# Mutating a minibinder against a phage-related protein

Our target was a phage-related protein.

Target sequence: MQKFQTRFLEEADKFISELDSKAAKKIFYNIDLAEQTNDPKLFKKLQNDIWEFRTVFAGLQFRLLAFWDKSDNTDTLVFATHGFIKKVDKVPKNEIDRAVRIKEQYFENKLKK

Starting minibinder: RRGEKYTFRLFIRYIRKNGKTIYFLWVRVYDENGNFVALAAGEKDEDEDEFSFSDEDLSLLLSFL

Structure prediction before any mutation:
């Protein structure tokens, strides 16, 4: 049973489109697996209600930051805000802040209807 | 054949790279109770006729037939 559905915002799509196709496949594979299992090794909460999709490929640690949108009465949605290659043990604060700004913009735009 | 019933669900994701489209085919396998039990993924570019799966993913899919 699928636990959530993932949508990709513009910056997340851009990040993935710039990757080698094998890396992109692995990222999509792990996102799909997280959607089906909600495995905390694949999809983990950080802070400020920001979550991360985790992928290791070719010795690189790929991260896609995301947030939940549970306001719809249809499906539970997750929106990937953007991606980066993690170079240190912790997700940098500036990446979390970036995801928060994108999340806030998403919900502000949703209210303007 | 096995007497067990599994449901296979397919969906496609794509990316655009250097003016070409690369397609990914996800195959999700569910048991009779609706529990997710397996995932396999194939890929092809727009010039290919068929999706390519790894030998591991092919073996996994065949185990359910």
């Amino acid at each position: 049973m699928q636990k959530f559905q993932t949508r990709f915002l513009e910056e997340a799509d851009k990040f993935i489109s710039e990757l080698d196709s094998k890396a992109a496949k692995k990222i999509f594979y792990n996102i799909d697996l997280a959607e089906q299992t909600n495995d905390p090794k694949l999809f983990k909460k950080l802070q400020n209600d920001i979550w991360e999709f985790r992928t290791v490929f070719a010795g690189l640690q790929f991260r896609l930051l995301a947030f939940w949108d549970k306001s719809d009465n249809t499906d539970t949605l997750v929106f990937a805000t953007h991606g980066f290659i993690k170079k240190v043990d912790k997700v940098p604060k500036n990446e979390i802040d970036r995801a928060v700004r994108i999340k806030e913009q998403y919900f502000e735009n949703k209210l303007k209807k | 054949r096995r007497g067990e019933k599994y449901t296979f669900r397919l969906f496609i994701r794509y990316i655009r790279k250097n003016g070409k489209t690369i397609y990914f085919l996800w195959v999700r396998v569910y048991d009779e109770n609706g529990n997710f039990v397996a995932l396999a993924a194939g890929e092809k570019d727009e010039d290919e006729d068929e999706f390519s799966f790894s030998d591991e993913d092919l073996s996994l899919l065949l185990s359910f037939l």

Every structure here was computed rather than measured, so take each effect on binding as a prediction.

## 1. I22D

We began with I22D, in the binder's second strand, where the isoleucine rested against target S21. This variant was predicted to bind less avidly than the parent sequence, meaning our best design so far, and was set aside. It could not be placed reliably on the target. Aspartate is costly to shield from water, which may have made it a poor substitute at a nonpolar contact.

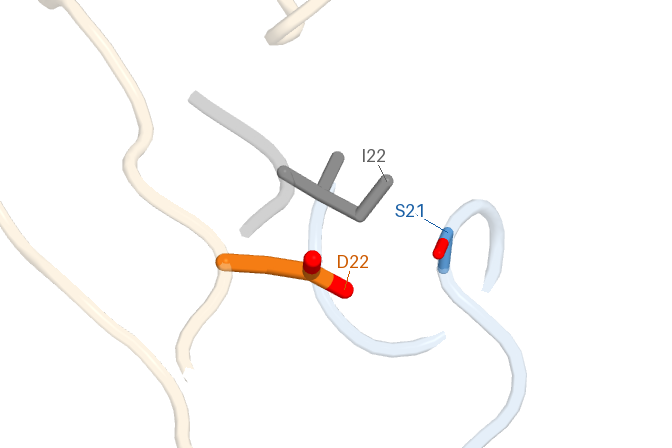
Here is I22D beside target S21, with the old side chain in gray, the new one in orange and the target in blue. Here and below, any dashes link polar atoms that lie close in one sampled model; the text counts only contacts that most of the models share.

## 2. K17R/F24V

Next came K17R/F24V. Binder K17, in the first strand, hydrogen-bonded to the backbone of target L19, while F24, in the second, lay across the target's helical residues A24, K25 and F28.

With this pair, predicted binding weakened, and we kept the parent sequence. The modelled complex was too uncertain to show new contacts. Valine probably covered less of the helix than the aromatic ring had, though the arginine could also have contributed.

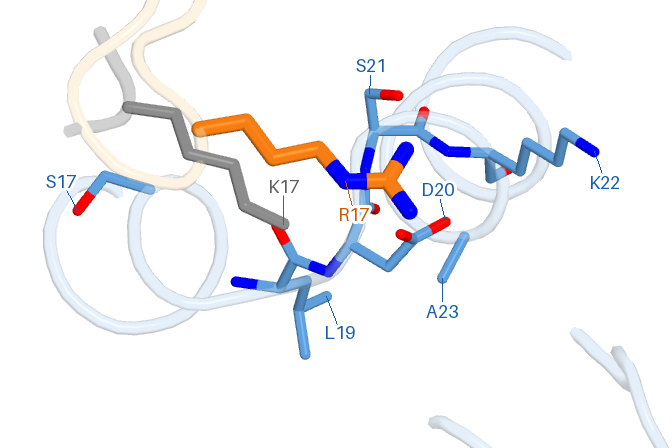
K17R is shown with target S17, L19, D20, S21, K22 and A23, with the variant laid onto the earlier design's pose.

## 3. F11A/F64Y

F11A/F64Y changed phenylalanines in the binder's first strand and its helix, neither in regular contact with the target. Computed affinity decreased relative to the parent sequence, and the pair was dropped. No dependable binding arrangement emerged. Interface contacts didn't explain the loss; perhaps the binder's own packing suffered.

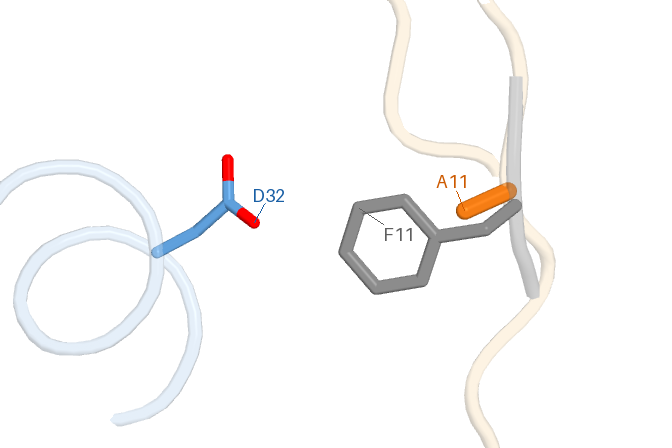
This view shows F11A with target D32.

## 4. F11V/S52W

In F11V/S52W, binder F11, which had no lasting target partner, became valine, and loop residue S52, which grazed target K25, became tryptophan. This binder was predicted to underperform the parent sequence, which we retained. Its position on the target was unresolved. Both variants that shrank F11 fared badly, hinting at a structural role for the ring, but each carried a second mutation.

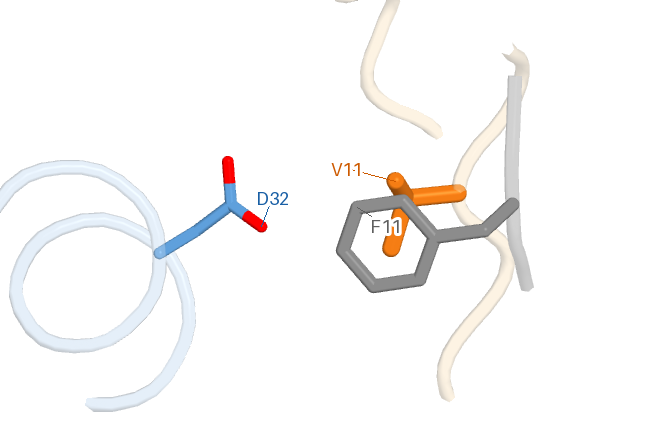
F11V appears here alongside target D32.

## 5. I15W/F36H

I15W/F36H altered two nonpolar contacts. Binder I15, in the first strand, leaned on target F28, and binder F36 reached from a loop to target L33, Q36 and T37.

According to the model, the pair probably impaired recognition, so the parent sequence stayed. We had no trustworthy complex to inspect. Tryptophan might have crowded its site, or the more polar histidine might have suited target L33 poorly.

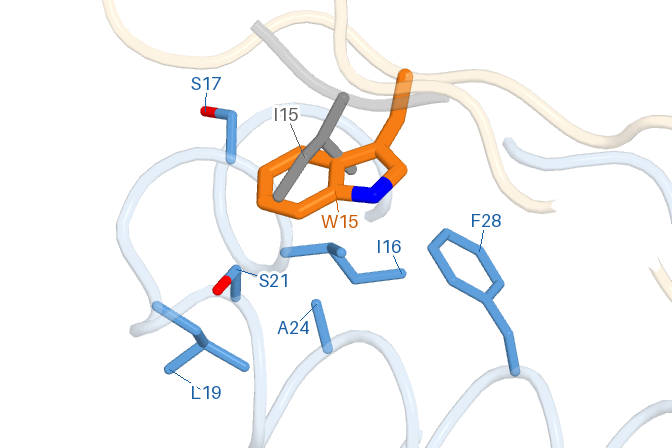
I15W is drawn with target I16, S17, L19, S21, A24 and F28.

## 6. I15L

I15L, on its own, kept the size of the side chain against target F28 but moved its branch point. The variant was expected to bind less avidly than the parent sequence and was discarded. Its placement was again uncertain. Together with the tryptophan variant, this suggested that shape mattered here as well as hydrophobicity, and isoleucine's preference for strands may have counted too.

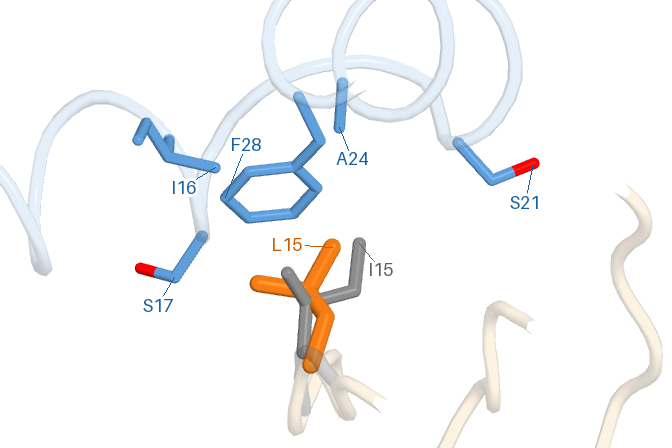
Here we see I15L with target I16, S17, S21, A24 and F28.

## 7. W26L

W26L replaced a tryptophan in the binder's second strand that pressed against target F28, Y29 and D32. With this mutation, predicted binding improved greatly, and the variant became the parent sequence.

Of those partners, leucine kept only D32. Elsewhere, binder R13 gained a hydrogen bond to the backbone of target T6, and binder I15 reached target I16 and S17. Binder R28 stopped resting against target Q36, and binder G34 lost its backbone hydrogen bond with target M1. One reading is that the bulky indole had propped the surfaces apart, and a smaller side chain let the first strand settle in.

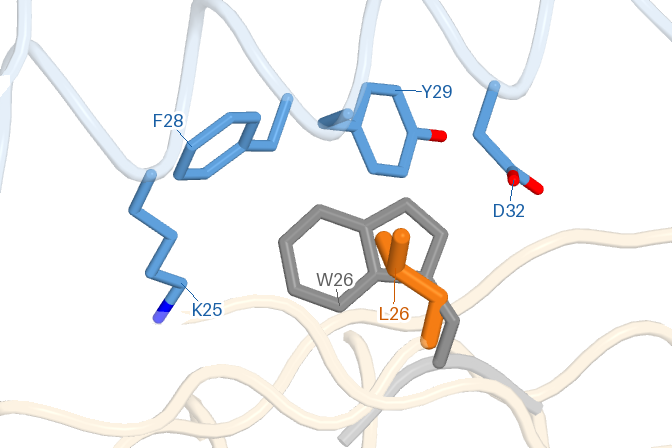
W26L is shown with target K25, F28, Y29 and D32.

## 8. E43L

E43L took us to the binder's third strand, where the glutamate now formed a salt bridge with target K22 and lay against target K25. Predicted affinity was roughly maintained, and the parent sequence was left unchanged. Leucine made nonpolar contact with both lysines. A lysine has a long hydrocarbon stem, so packing there may have offset the lost salt bridge.

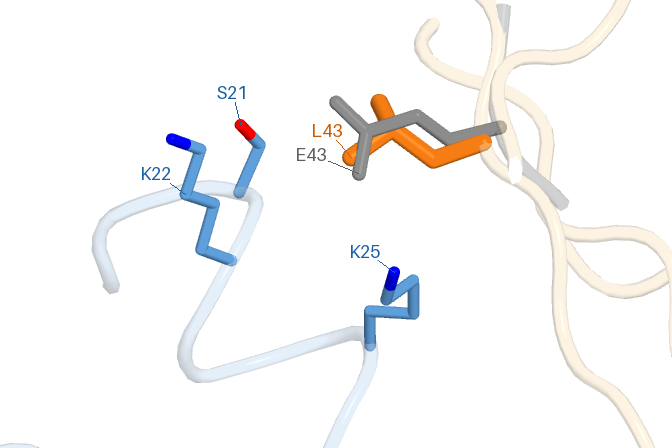
This close-up shows E43L with target S21, K22 and K25.

## 9. R1H/E43I

R1H/E43I replaced that same glutamate, the partner of target K22 and K25, along with the binder's first residue, which had no persistent target contact. This binder was predicted to outbind the parent sequence, and both mutations were carried forward.

I43 sat against target S21 and K25, binder F24 gave up a contact with S21, and binder H1 remained unengaged. Isoleucine may have fitted this strand position better than leucine had, but without E43I alone, we couldn't divide the credit.

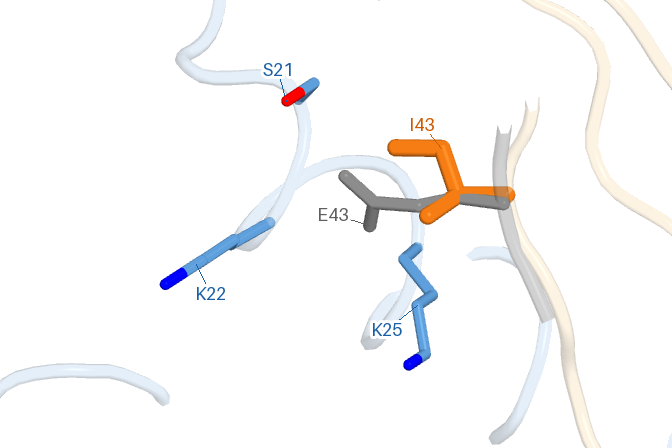
E43I is drawn beside target S21, K22 and K25.

## 10. F51Y

F51Y added a hydroxyl to a binder loop residue with no stable target contact. In the model, it probably left recognition intact, and we stayed with the parent sequence. Tyrosine found no partner on the target either, so the hydroxyl presumably had little to add or disturb.

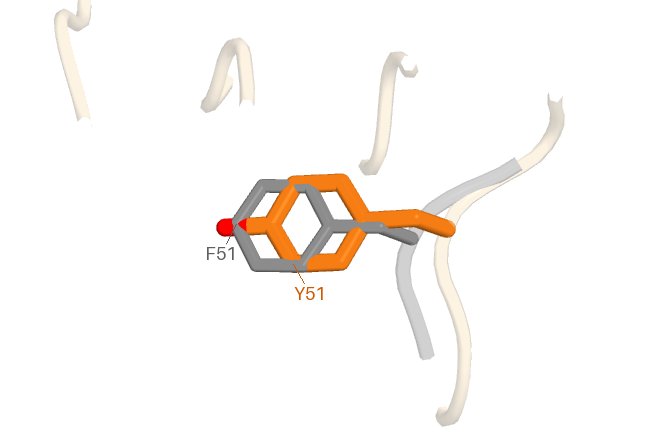
Here is F51Y, with no target residue close enough to draw.

## 11. L39I

L39I was a swap between isomers in the third strand. Binder L39 nestled among target Y29, D32 and L33, and its backbone hydrogen-bonded to Y29. The variant was predicted to bind far less avidly than the parent sequence and was rejected.

Isoleucine touched the same residues, but the hydrogen bond was gone. Branching closer to the main chain may have nudged the strand or the tyrosine out of alignment. Even a conservative mutation can apparently disturb a bond made by the backbone.

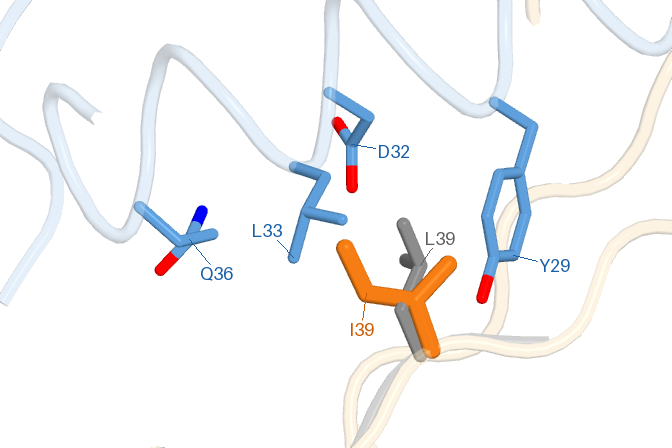
L39I appears with target Y29, D32, L33 and Q36.

## 12. R13N/R28T

R13N/R28T exchanged arginines on the binder's first and second strands. R13 hydrogen-bonded to the target's T6 backbone, lay against its F8 and F28, and formed a salt bridge with its E35. Binder R28 hydrogen-bonded to target Q2 and paired with the charges of target D32 and E35.

With both replaced, computed binding weakened sharply, and the parent sequence stood. No convincing complex formed in the model. Short, neutral side chains probably left the target's acidic patch without partners, although we couldn't say which arginine mattered more.

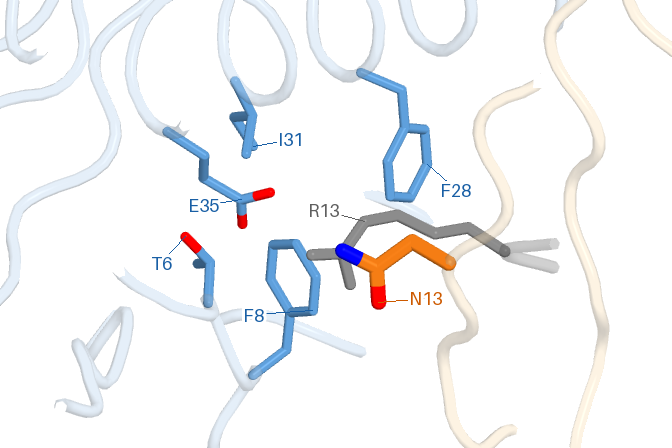
R13N is shown with target T6, F8, F28, I31 and E35.

## 13. Y14V/Y30Q/A40W

Y14V/Y30Q/A40W spanned three binder strands. Y14 brushed target F28, Y30 hydrogen-bonded to target Q36, and A40 just reached target Y29. Modelled affinity fell steeply against the parent sequence, and none of these mutations was kept.

V14 had no consistent contact, Q30 only skimmed target M1, Q2 and Q36, and W40 still made little contact with Y29. Binder L26 picked up target F28, but binder I15 lost target I16 and S17, and binder F36 lost target T37. Both the missing hydrogen bond and a shift of the sheet were plausible causes, with no single mutation isolated.

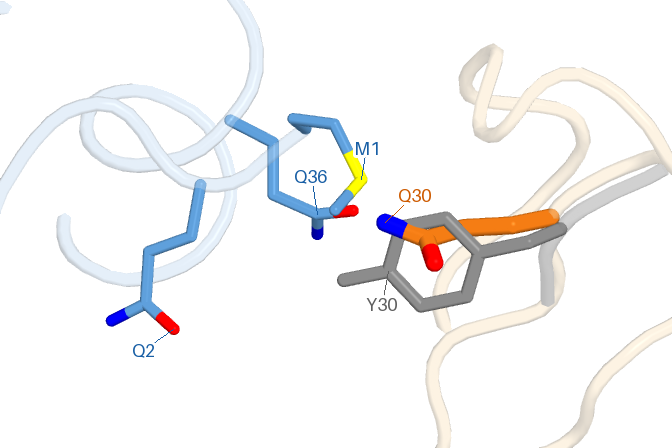
This view shows Y30Q with target M1, Q2 and Q36.

## 14. R16T/K17M/F36I

Then came R16T/K17M/F36I. Binder R16 lightly touched target S17, K17 bonded to the target's L19 backbone, and F36 covered target L33, Q36 and T37. This binder was predicted to fall far short of the parent sequence and went no further.

Its docking was too uncertain to interpret. Methionine cannot donate lysine's hydrogen bond, and isoleucine lacks phenylalanine's broad face, so either could have hurt, as could the threonine.

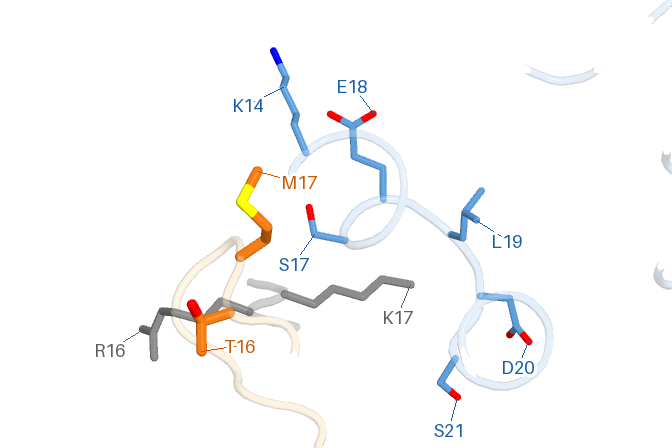
K17M and R16T are shown with target K14, S17, E18, L19, D20 and S21, with the variant overlaid on the earlier design's pose.

## 15. R2H/E4G/G34D

R2H/E4G/G34D involved only binder loops. R2 and E4 had no regular target partners, and G34 made glancing contact with target M1. By the model's account, these mutations probably enhanced recognition, and all three entered the parent sequence.

H2 and G4 stayed unengaged, and D34 still only grazed M1, so the contacts didn't explain the gain. A change in loop conformation or overall charge was a possibility.

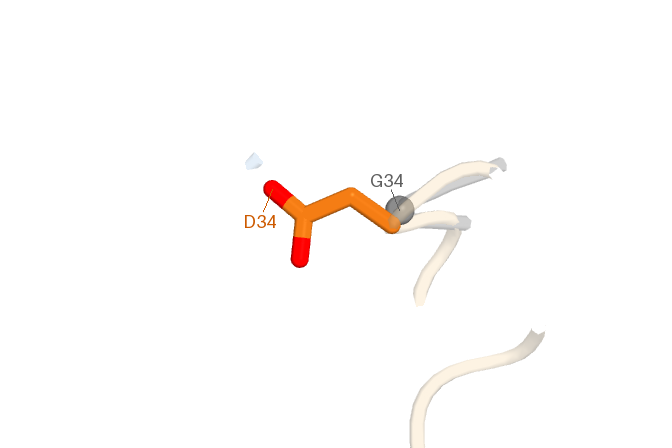
G34D is shown without target residues, since none is near enough to draw.

## 16. F36A

F36A removed the binder's ring from target L33, Q36 and T37, this time with no accompanying mutation. The variant was expected to bind much less avidly than the parent sequence, so phenylalanine stayed.

Alanine reached only Q36. Binder R28 gained packing against target D32 but lost its hydrogen bond to target Q2, while binder A41 and I43 lost contact with target Y29 and S21, respectively. The ring seemed to anchor the wider interface, consistent with the earlier variants carrying histidine or isoleucine here.

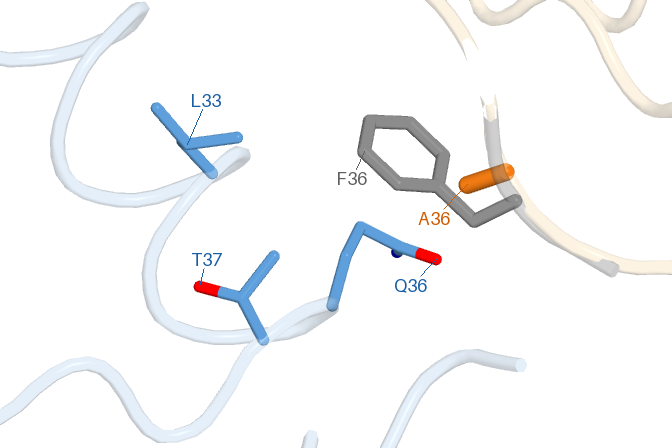
Here we see F36A with target L33, Q36 and T37.

## What this target wants from a binder

The best design was variant 15, which carried R1H/R2H/E4G/W26L/G34D/E43I and was predicted to bind far better than the starting minibinder.

Final sequence: HHGGKYTFRLFIRYIRKNGKTIYFLLVRVYDENDNFVALAAGIKDEDEDEFSFSDEDLSLLLSFL

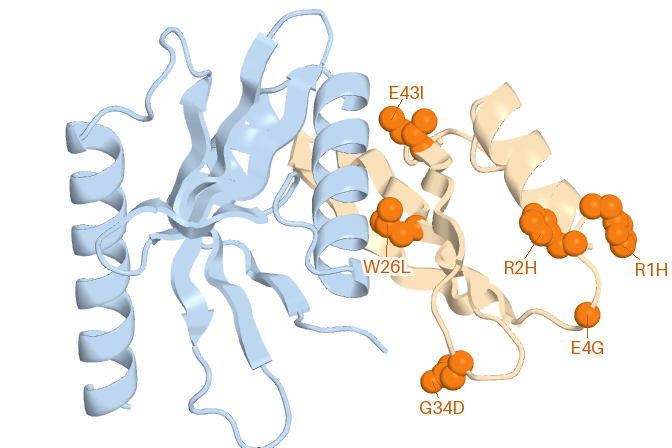
The whole final complex shows the target in pale blue and the binder in pale orange, with side chains that differ from the start as orange spheres.

So what should you take away? The predictions favored a sheet laid against the target's helical surface, with nonpolar side chains of particular shapes. The clearest evidence came from single mutations in the binder: phenylalanine at 36 over target L33, Q36 and T37; leucine at 39, preserving the backbone bond to target Y29; isoleucine at 15 and 22, against target F28 and S21, respectively; and leucine in preference to tryptophan at 26.

Combined mutations gave less direct support for the rest. The favored binder kept R13 and R28 facing the acidic patch of target D32 and E35, K17 and Y30 for hydrogen bonds to target L19 and Q36, and F24 across the helix. At binder position 43, the salt bridge appeared dispensable, and the best design had isoleucine.

The predictions argued against shrinking binder F36, putting an aspartate at 22, removing both interface arginines, or treating leucine and isoleucine as interchangeable. They also cautioned against equating bulk with fit, since the largest predicted gain came from a smaller side chain that itself touched less of the target.